This nanobody is designed against a bacterial 8-oxo-dGTP diphosphatase, and it starts out lying across a set of the enzyme's strands, with CDR3 reaching over to a neighboring loop and helix. All structures and binding outcomes described here are computed, not measured.

The target sequence: MTGTTIKAPLAVCAAVIEKEGKVLLTQRPHGKQQGGFWEFPGGKIDPGESPHQSLKRELSEELAIEIEIDSLLETVYYHYDWGSVLIIAYLCRWTAGELAHIEVADHAWATPEQFSGYHILPADQPILDRLRSRYSEKSTKMNRKREKEMSQSTS

The starting nanobody: QVQLQESGGGVVGPGGSLRLACAFSGRISDDLLMAWFRQTPGEERDFVAAILLSGGSTSYGDFVEGRFTITRDNAKNTVNLQMNFLKPEDTADYYCAAISVDPLTPVYLYWGQGTQVTVSS

This is the structural model for those sequences.
């Protein structure tokens, strides 16, 4: 008598939608576990779905918007009392639709500086940290470009 | 479609070190997240470490506390887990796993057969 089966983590996709230097956060419905907490939109990958199919479905169901995945941003392994979750976070673009609160309580567009103002799910914290690093890198590259352009224009 | 083979397990005293290796082969056209998990008899498996093959970003389970390092060698299709300052609590079967993270294909999870690590006091 041996329980030798290795339990696989639950695969979850998260969409990091960027607009004008901000990312989209959504608030969990008050009737769900951890209601009122903020997170990146997305959800469990259904059997046979790709991350693209999963995120298109979830964003349509939650917000009535269409998105496209640009690239992988971050992966997070998180352990809950009931099991483990692998969160795969993708950078996404909002391509169509009018944002509506269908399965979310609210939404917000936030800069990295504003993240501390939201009660964000602990499992999403590594994604927030990656975004802080990403936006710091973008700011540094922009400053270097302006310095190069100024030096060329003054010569 | 991905085949995984772990090696490097064994017996070591407390405070010792071991280096696990996971060789992977098969269809490696997609980006993969390579990971190590461990399991003791009668308990849930624990996440140990993961590395993204395309960018090399890493993550570690809380209990690792800087003692383990995951690295990759994409040219040799291997990932390694350097384990330092081993404790009796680290005694477990260690499994390599590969997770496809390509956005346009279904997510698949592949497991190796495991390699035993024993830290005897």
């Amino acid at each position: 008598m041996t329980g030798t089966t290795i339990k696989a983590p639950l695969a979850v996709c998260a969409a990091v939608i960027e607009k004008e230097g901000k990312v989209l956060l959504t608030q969990r419905p008050h009737g769900k576990q951890q209601g009122g907490f903020w997170e990146f939109p997305g959800g469990k990958i259904d059997p046979g779905e790709s991350p693209h199919q999963s995120l298109k479905r979830e964003l349509s169901e939650e917000l009535a918007i269409e998105i496209e995945i640009d690239s992988l941003l971050e992966t997070v392994y998180y352990h809950y009392d009931w099991g483990s979750v692998l969160i795969i976070a993708y950078l996404c673009r909002w391509t169509a639709g009018e944002l509506a609160h269908i399965e979310v309580a609210d939404h917000a567009w936030a800069t990295p500086e504003q993240f501390s103002g939201y009660h964000i799910l602990p499992a999403d914290q590594p994604i927030l940290d990656r975004l802080r690093s990403r936006y710091s890198e973008k700011s540094t590259k922009m400053n270097r470009k302006r310095e190069k352009e100024m030096s060329q224009s003054t010569s | 479609q991905v085949q995984l083979q772990e090696s490097g397990g064994g017996v070591v005293g407390p405070g010792g070190s071991l280096r696990l290796a996971c060789a992977f082969s098969g269809r490696i056209s997609d980006d993969l997240l390579m990971a190590w998990f461990r399991q003791t008899p009668g308990e849930e498996r624990d996440f140990v470490a993961a590395i993204l093959l395309s960018g090399g970003s890493t993550s570690y389970g809380d209990f690792v506390e800087g003692r383990f390092t995951i690295t990759r060698d994409n040219a040799k299709n291997t990932v390694n887990l350097q384990m330092n300052f081993l404790k009796p609590e680290d005694t477990a079967d260690y499994y390599c796993a590969a997770i496809s993270v390509d956005p346009l294909t279904p997510v698949y999870l592949y497991w190796g057969q495991g390699t035993q690590v024993t830290v005897s006091s």

Residues are numbered sequentially along each chain, without an antibody numbering scheme. The nanobody's framework residues Phe37 and Phe47 rest against target Tyr77, Leu33 in CDR1 lies on Thr75 and Leu86, and Leu52 in CDR2 meets Leu72.

In CDR3, Val101 packs against target Ile88 and hydrogen-bonds through its backbone to Tyr90. Pro103 sits against Ile69 and Tyr90, while its backbone bonds to Ser50 and the backbone of His52. Further along, the nanobody's Leu109 and Trp111 reach Ala8 and Ile6 near the target's N-terminus.

Each round mutates the reference, meaning the best design so far, and is judged against it.

## Round 1: S57E and P103M

S57E in CDR2 and P103M in CDR3 are together predicted to weaken binding. Ser57 grazes target Glu74, whereas the glutamate finds no lasting partner, possibly because the like charges repel. Met103 keeps the backbone hydrogen bonds and the contact with Ile69, but trades Tyr90 for packing on His52. Either mutation could be responsible, and neither is kept.

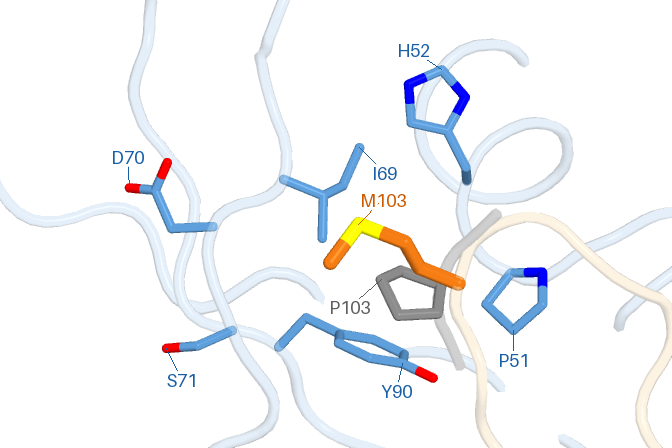
P103M beside target Pro51, His52, Ile69 and Tyr90, with the old side chain in gray, the new one in orange and target residues in blue. These views use one predicted model apiece and draw its polar contacts as dashes; the discussion ignores those that don't recur across predictions.

## Round 2: I28T and T105G

Pairing I28T in CDR1 with T105G in CDR3 is predicted to be severely damaging. The mutant cannot be placed on the target with confidence. Ile28 has no stable target contact in the reference and Thr105 only brushes Ser50 and Pro51, so the contacts offer little explanation. Glycine may make CDR3 too flexible, but the reference stays without a clear culprit emerging.

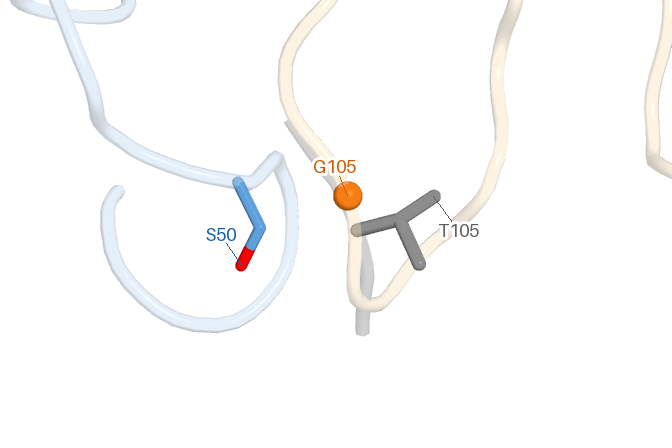
T105G in the nanobody, next to target Ser50.

## Round 3: D31I and D102I

With D31I in CDR1 and D102I in CDR3, the nanobody is expected to be a much weaker binder. Again there is no reliable bound structure. Asp31 makes no persistent contact with the target, and Asp102 only skims Pro51 and Tyr90. The aspartates might support the loops' shape or exposure to water in ways isoleucine cannot. Both remain in the reference.

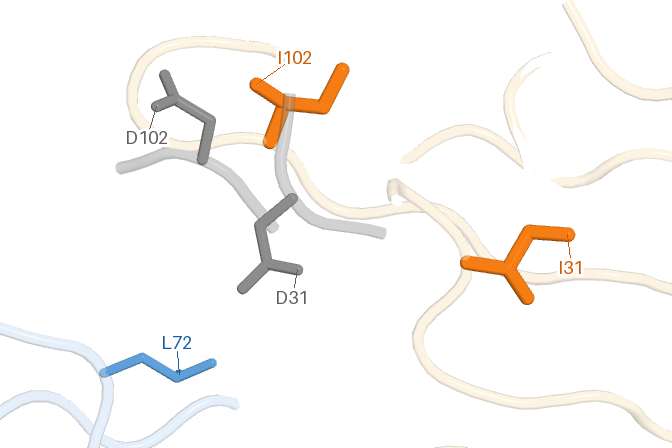
D102I and D31I, shown with target Leu72.

## Round 4: P103S and L104D

The adjacent CDR3 mutations P103S and L104D are predicted to destabilize the complex greatly. Ser103 keeps the backbone bond to target His52 and packs against it, but loses Ile69, Tyr90 and the bond to Ser50. Asp104 only grazes Ser50 and His52, where leucine lay against the histidine.

The nanobody shifts, and its Val101 loses the hydrogen bond to Tyr90. Serine is plausibly too small and polar for the patch that proline covers, though the new charge next door may contribute. The pair is dropped.

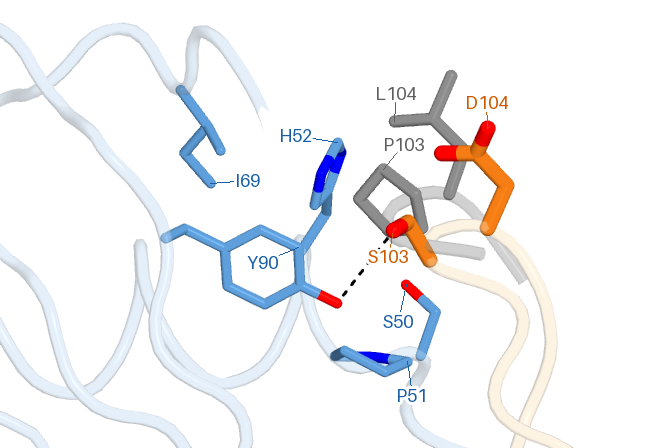
P103S and L104D among target Ser50, Pro51, His52, Ile69 and Tyr90.

## Round 5: V101L and D102I

For V101L and D102I, both in CDR3, the predicted effect is negative. Leu101 still meets target Ile88, but its backbone no longer bonds to Tyr90. Ile102 barely reaches Pro51, and the nanobody's Pro103 comes away from Ile69.

New packing on target Tyr77 by Leu33, Ala50 and Ile99 apparently does not compensate. This suggests that the exact seating of CDR3 matters more than added hydrophobic bulk. The reference is unchanged.

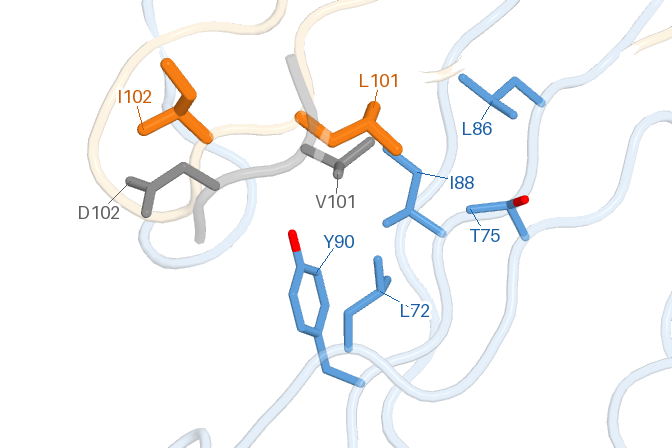
V101L and D102I with target Leu72, Thr75, Leu86, Ile88 and Tyr90.

## Round 6: D102L and T105M

Introducing D102L and T105M into CDR3 is predicted to be damaging. Leu102 only brushes target Pro51, and Met105 stays as loosely associated with Ser50 and Pro51 as threonine is. A likely reading is that both add greasy surface without burying it. Every hydrophobic replacement of Asp102 has now fared worse, although always alongside another mutation. These two are set aside.

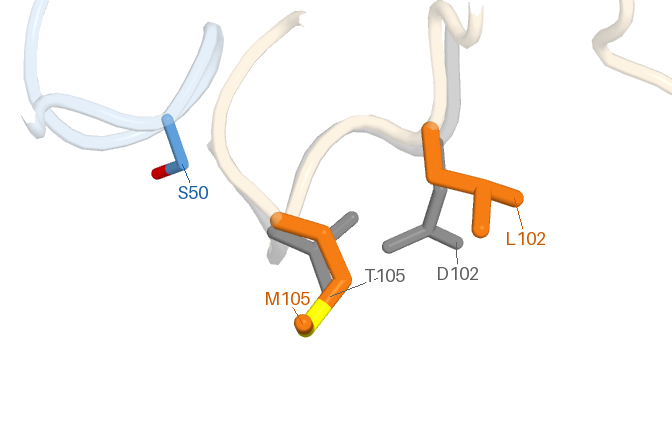
T105M and D102L near target Ser50.

## Round 7: S57N and P103L

S57N in CDR2 with P103L in CDR3 is predicted to be tolerated, leaving binding about the same. Asn57 makes only glancing contact with target Leu73, Glu74 and Arg130. Leu103 loses the bond to Ser50 but keeps the one to His52, and it packs against Pro51 and His52 as well as Ile69 and Tyr90.

Unlike methionine or serine, leucine preserves the packing on both Ile69 and Tyr90, which may be why it can stand in for proline. With no clear gain, the reference stays.

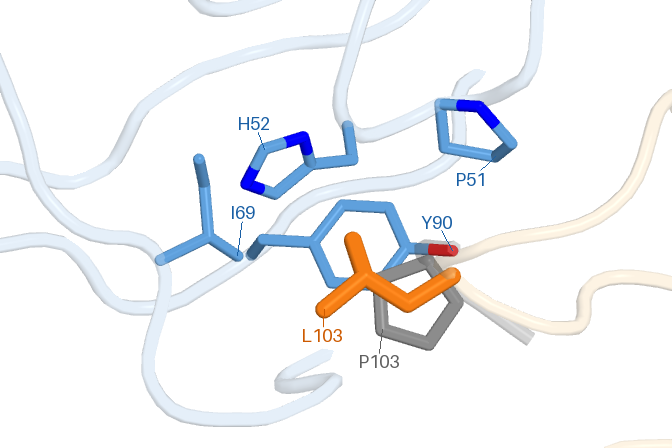
P103L against target Pro51, His52, Ile69 and Tyr90.

## Round 8: L104N and Y108T

The CDR3 mutations L104N and Y108T are predicted to strengthen binding. Asn104 gives up leucine's packing on target His52 and only grazes that residue and Ser50. Neither tyrosine nor threonine at 108 holds a target contact. Elsewhere, the nanobody's Leu33 leaves Leu86 and Pro106 leaves Gly48.

These contacts do not explain the gain. Smaller, polar side chains may simply suit these partly exposed positions. Both mutations enter the reference.

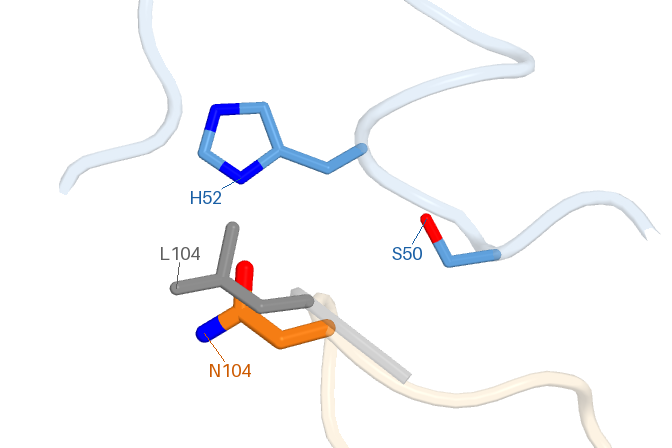
L104N beside target Ser50 and His52.

## Round 9: S54L and G55T

In CDR2, S54L and G55T together are predicted to stabilize the complex. Ser54 scarcely reaches target Leu72, but leucine packs against it, a natural pairing of nonpolar side chains. Thr55 comes within light contact of Leu73, Glu74 and Arg130, where glycine has no steady partner.

The surroundings tighten too: the nanobody's Val101 joins in on Leu72, Leu52 packs on Thr75, and Leu33 returns to Leu86. Better burial around Leu72 is a plausible cause, though the two mutations cannot be credited separately. Both are carried forward.

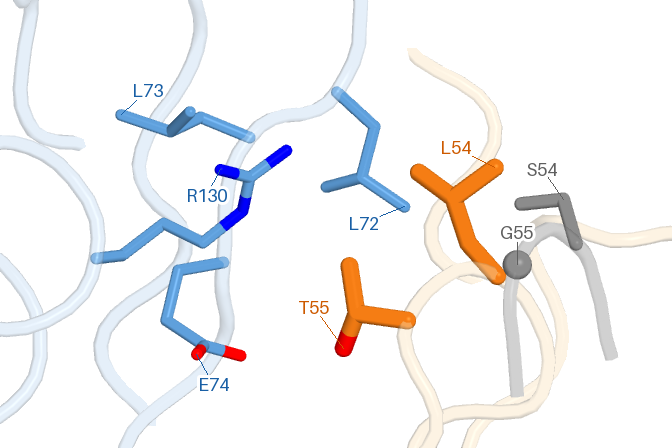
G55T and S54L facing target Leu72, Leu73, Glu74 and Arg130.

## Round 10: M34I and L109V

Combining M34I in CDR1 with L109V in CDR3 is predicted to be advantageous. Position 34 has no stable target contact before or after, and the shorter Val109 lets go of target Ala8. The nanobody's Trp111 also leaves Ile6, and Ile99 leaves Leu86.

Meanwhile, Ser59 in CDR2 now packs against target Tyr77 and hydrogen-bonds to its backbone. Any benefit seems indirect, perhaps a small reseating toward the strands. This becomes the reference, and in it Thr55 and Ser57 also hydrogen-bond to target Glu74.

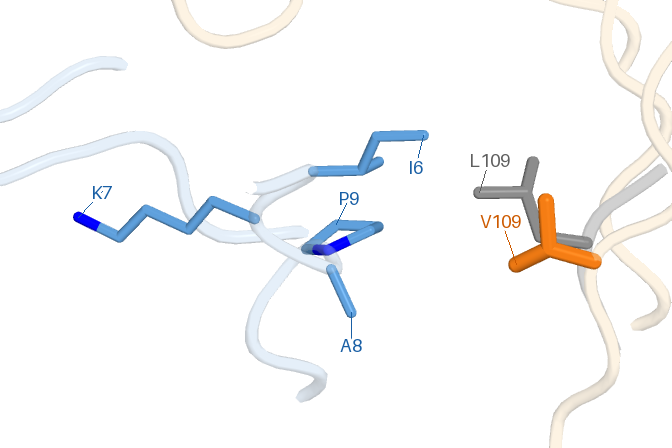
L109V beside target Ile6, Lys7, Ala8 and Pro9.

## Round 11: T55L and P103L

T55L in CDR2 and P103L in CDR3 give what is expected to be a weaker binder. Leu55 packs on target Leu73 but has no hydroxyl to offer Glu74. The nanobody's Leu52 also loses Glu74, and Ser59 detaches from Tyr77.

Leu103 keeps proline's contacts and adds packing on Pro51 and His52. Since it was tolerated in round 7, suspicion falls on the disturbed polar contacts of CDR2. Neither mutation is retained.

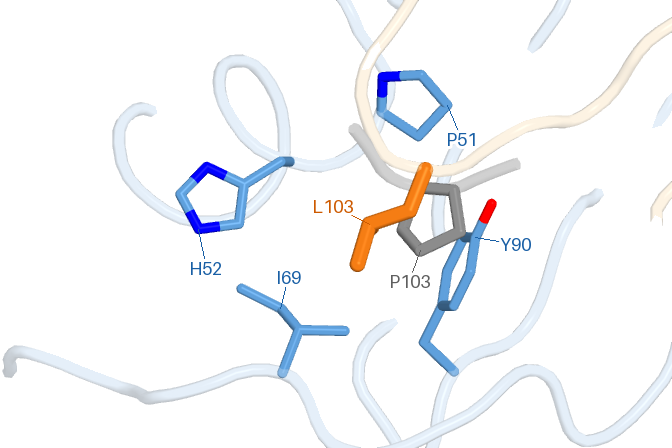
P103L with target Pro51, His52, Ile69 and Tyr90.

## Round 12: T105D and V107T

The predicted effect of T105D and V107T in CDR3 is strongly negative. No dependable binding pose emerges. In the reference, Thr105 lightly touches target Ser50 and Pro51, and Val107 skims Ile45, Pro51 and Ile88.

Aspartate might be unwelcome near the target's Glu49, and threonine's hydroxyl may suit Val107's nonpolar surroundings poorly, but without a pose these are guesses. The reference stands.

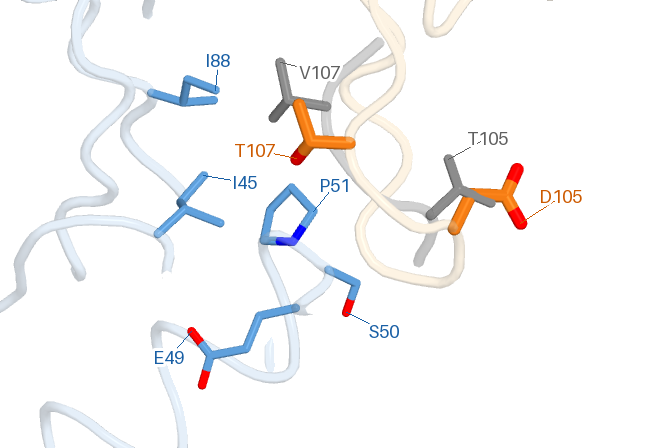
V107T and T105D near target Ile45, Glu49, Ser50, Pro51 and Ile88.

## Round 13: L52K and S57K

Placing L52K and S57K in CDR2 is predicted to weaken binding sharply. Both lysines form salt bridges with target Glu74, which looks attractive. However, Lys52 keeps Thr75 while abandoning Leu72, and the nanobody's Leu54 loses Leu72 as well. Leu33 leaves Leu86, and Ser59 loses its bond to Tyr77.

Surface salt bridges often yield little, because the charges must shed water to pair up. Here they apparently cannot repay the lost packing, and the lysines are discarded.

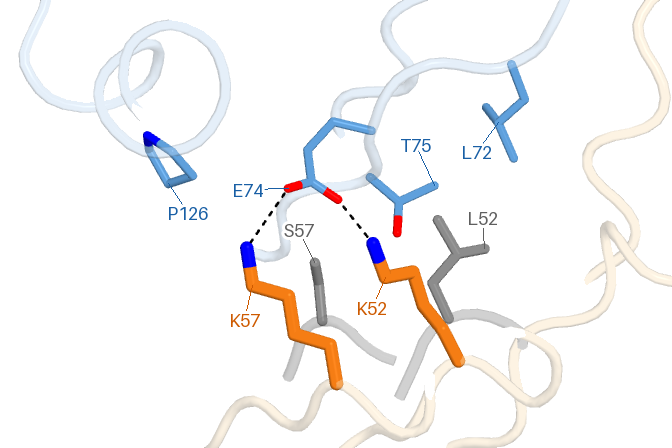
L52K and S57K with target Leu72, Glu74, Thr75 and Pro126.

## Round 14: S59R and P103L

S59R in CDR2 plus P103L in CDR3 is predicted to be highly damaging. Arg59 reaches a salt bridge with target Glu74 and packs on Pro126, giving up serine's packing and hydrogen bond at Tyr77. Leu103 behaves as in round 7, covering its patch but losing the bond to Ser50.

That makes arginine the likelier cause, and once more a charge pair with Glu74 fails to rescue the design. The reference keeps Ser59 and Pro103.

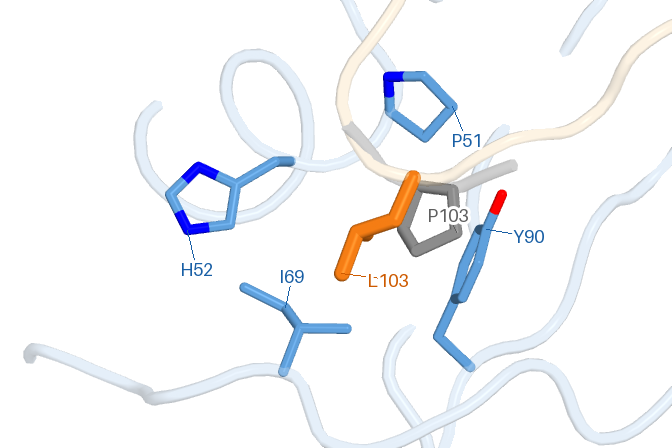
P103L amid target Pro51, His52, Ile69 and Tyr90.

## Round 15: L52Y and S57V

The CDR2 mutations L52Y and S57V are predicted to destabilize the complex severely. Tyr52 holds on to target Leu72 but loses Glu74 and Thr75. Val57 cannot replace serine's hydrogen bond to Glu74 and merely brushes Leu73 and Arg130.

The nanobody moves, forming new hydrogen bonds from its Glu44 to Ser84 and from Ser59 to Thr75. In exchange, Leu54 leaves Leu72, Leu33 leaves Leu86, and Ser59's bond to Tyr77 breaks. The aromatic ring may be too bulky for leucine's place. Neither mutation is kept.

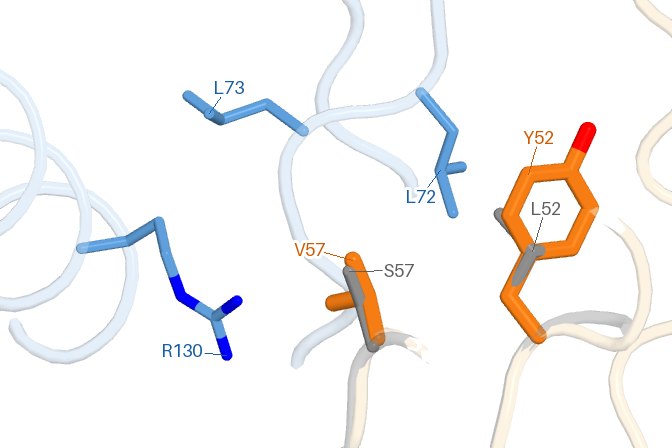
L52Y and S57V with target Leu72, Leu73 and Arg130, the old nanobody laid onto the new pose.

## The resulting design

The best design is the reference from round 10, carrying M34I, S54L, G55T, L104N, Y108T and L109V. It has a confidently modelled interface and is expected to be a much stronger binder than the starting nanobody.

Its sequence: QVQLQESGGGVVGPGGSLRLACAFSGRISDDLLIAWFRQTPGEERDFVAAILLLTGSTSYGDFVEGRFTITRDNAKNTVNLQMNFLKPEDTADYYCAAISVDPNTPVTVYWGQGTQVTVSS

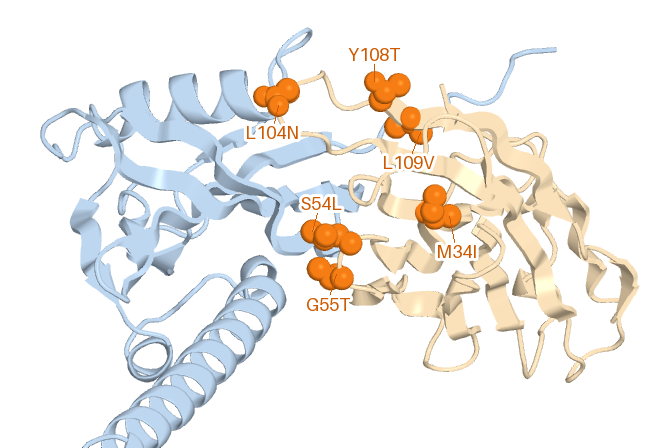
The whole final complex, with the target in pale blue, the nanobody in pale orange and side chains that differ from the start as orange spheres.

## What this target wants

The predictions favor nonpolar cover over the target's strands: Leu52, Leu54 and Val101 around target Leu72, and Leu33, Phe37 and Phe47 around Tyr77. Between these patches, they favor small hydroxyl side chains, with Thr55 and Ser57 bonding to Glu74 and Ser59 to the backbone of Tyr77. Designs with lysine or arginine here fare far worse despite their salt bridges.

In CDR3, the favored arrangement keeps Val101 against target Ile88 with its backbone bonded to Tyr90. Position 103 calls for a nonpolar side chain that covers Ile69 and Tyr90 while its backbone bonds to His52, with proline serving well and leucine appearing tolerable. Packing on the target's N-terminal segment seems dispensable, and small polar residues suit positions 104 and 108.

Mutations always came in pairs, so single-position lessons are inferences. Still, the predictions argue against charge or aromatic bulk at 52, hydrophobic replacements for Asp102, Thr55 or Ser57, and casual changes to Thr105, however little it seems to touch the target.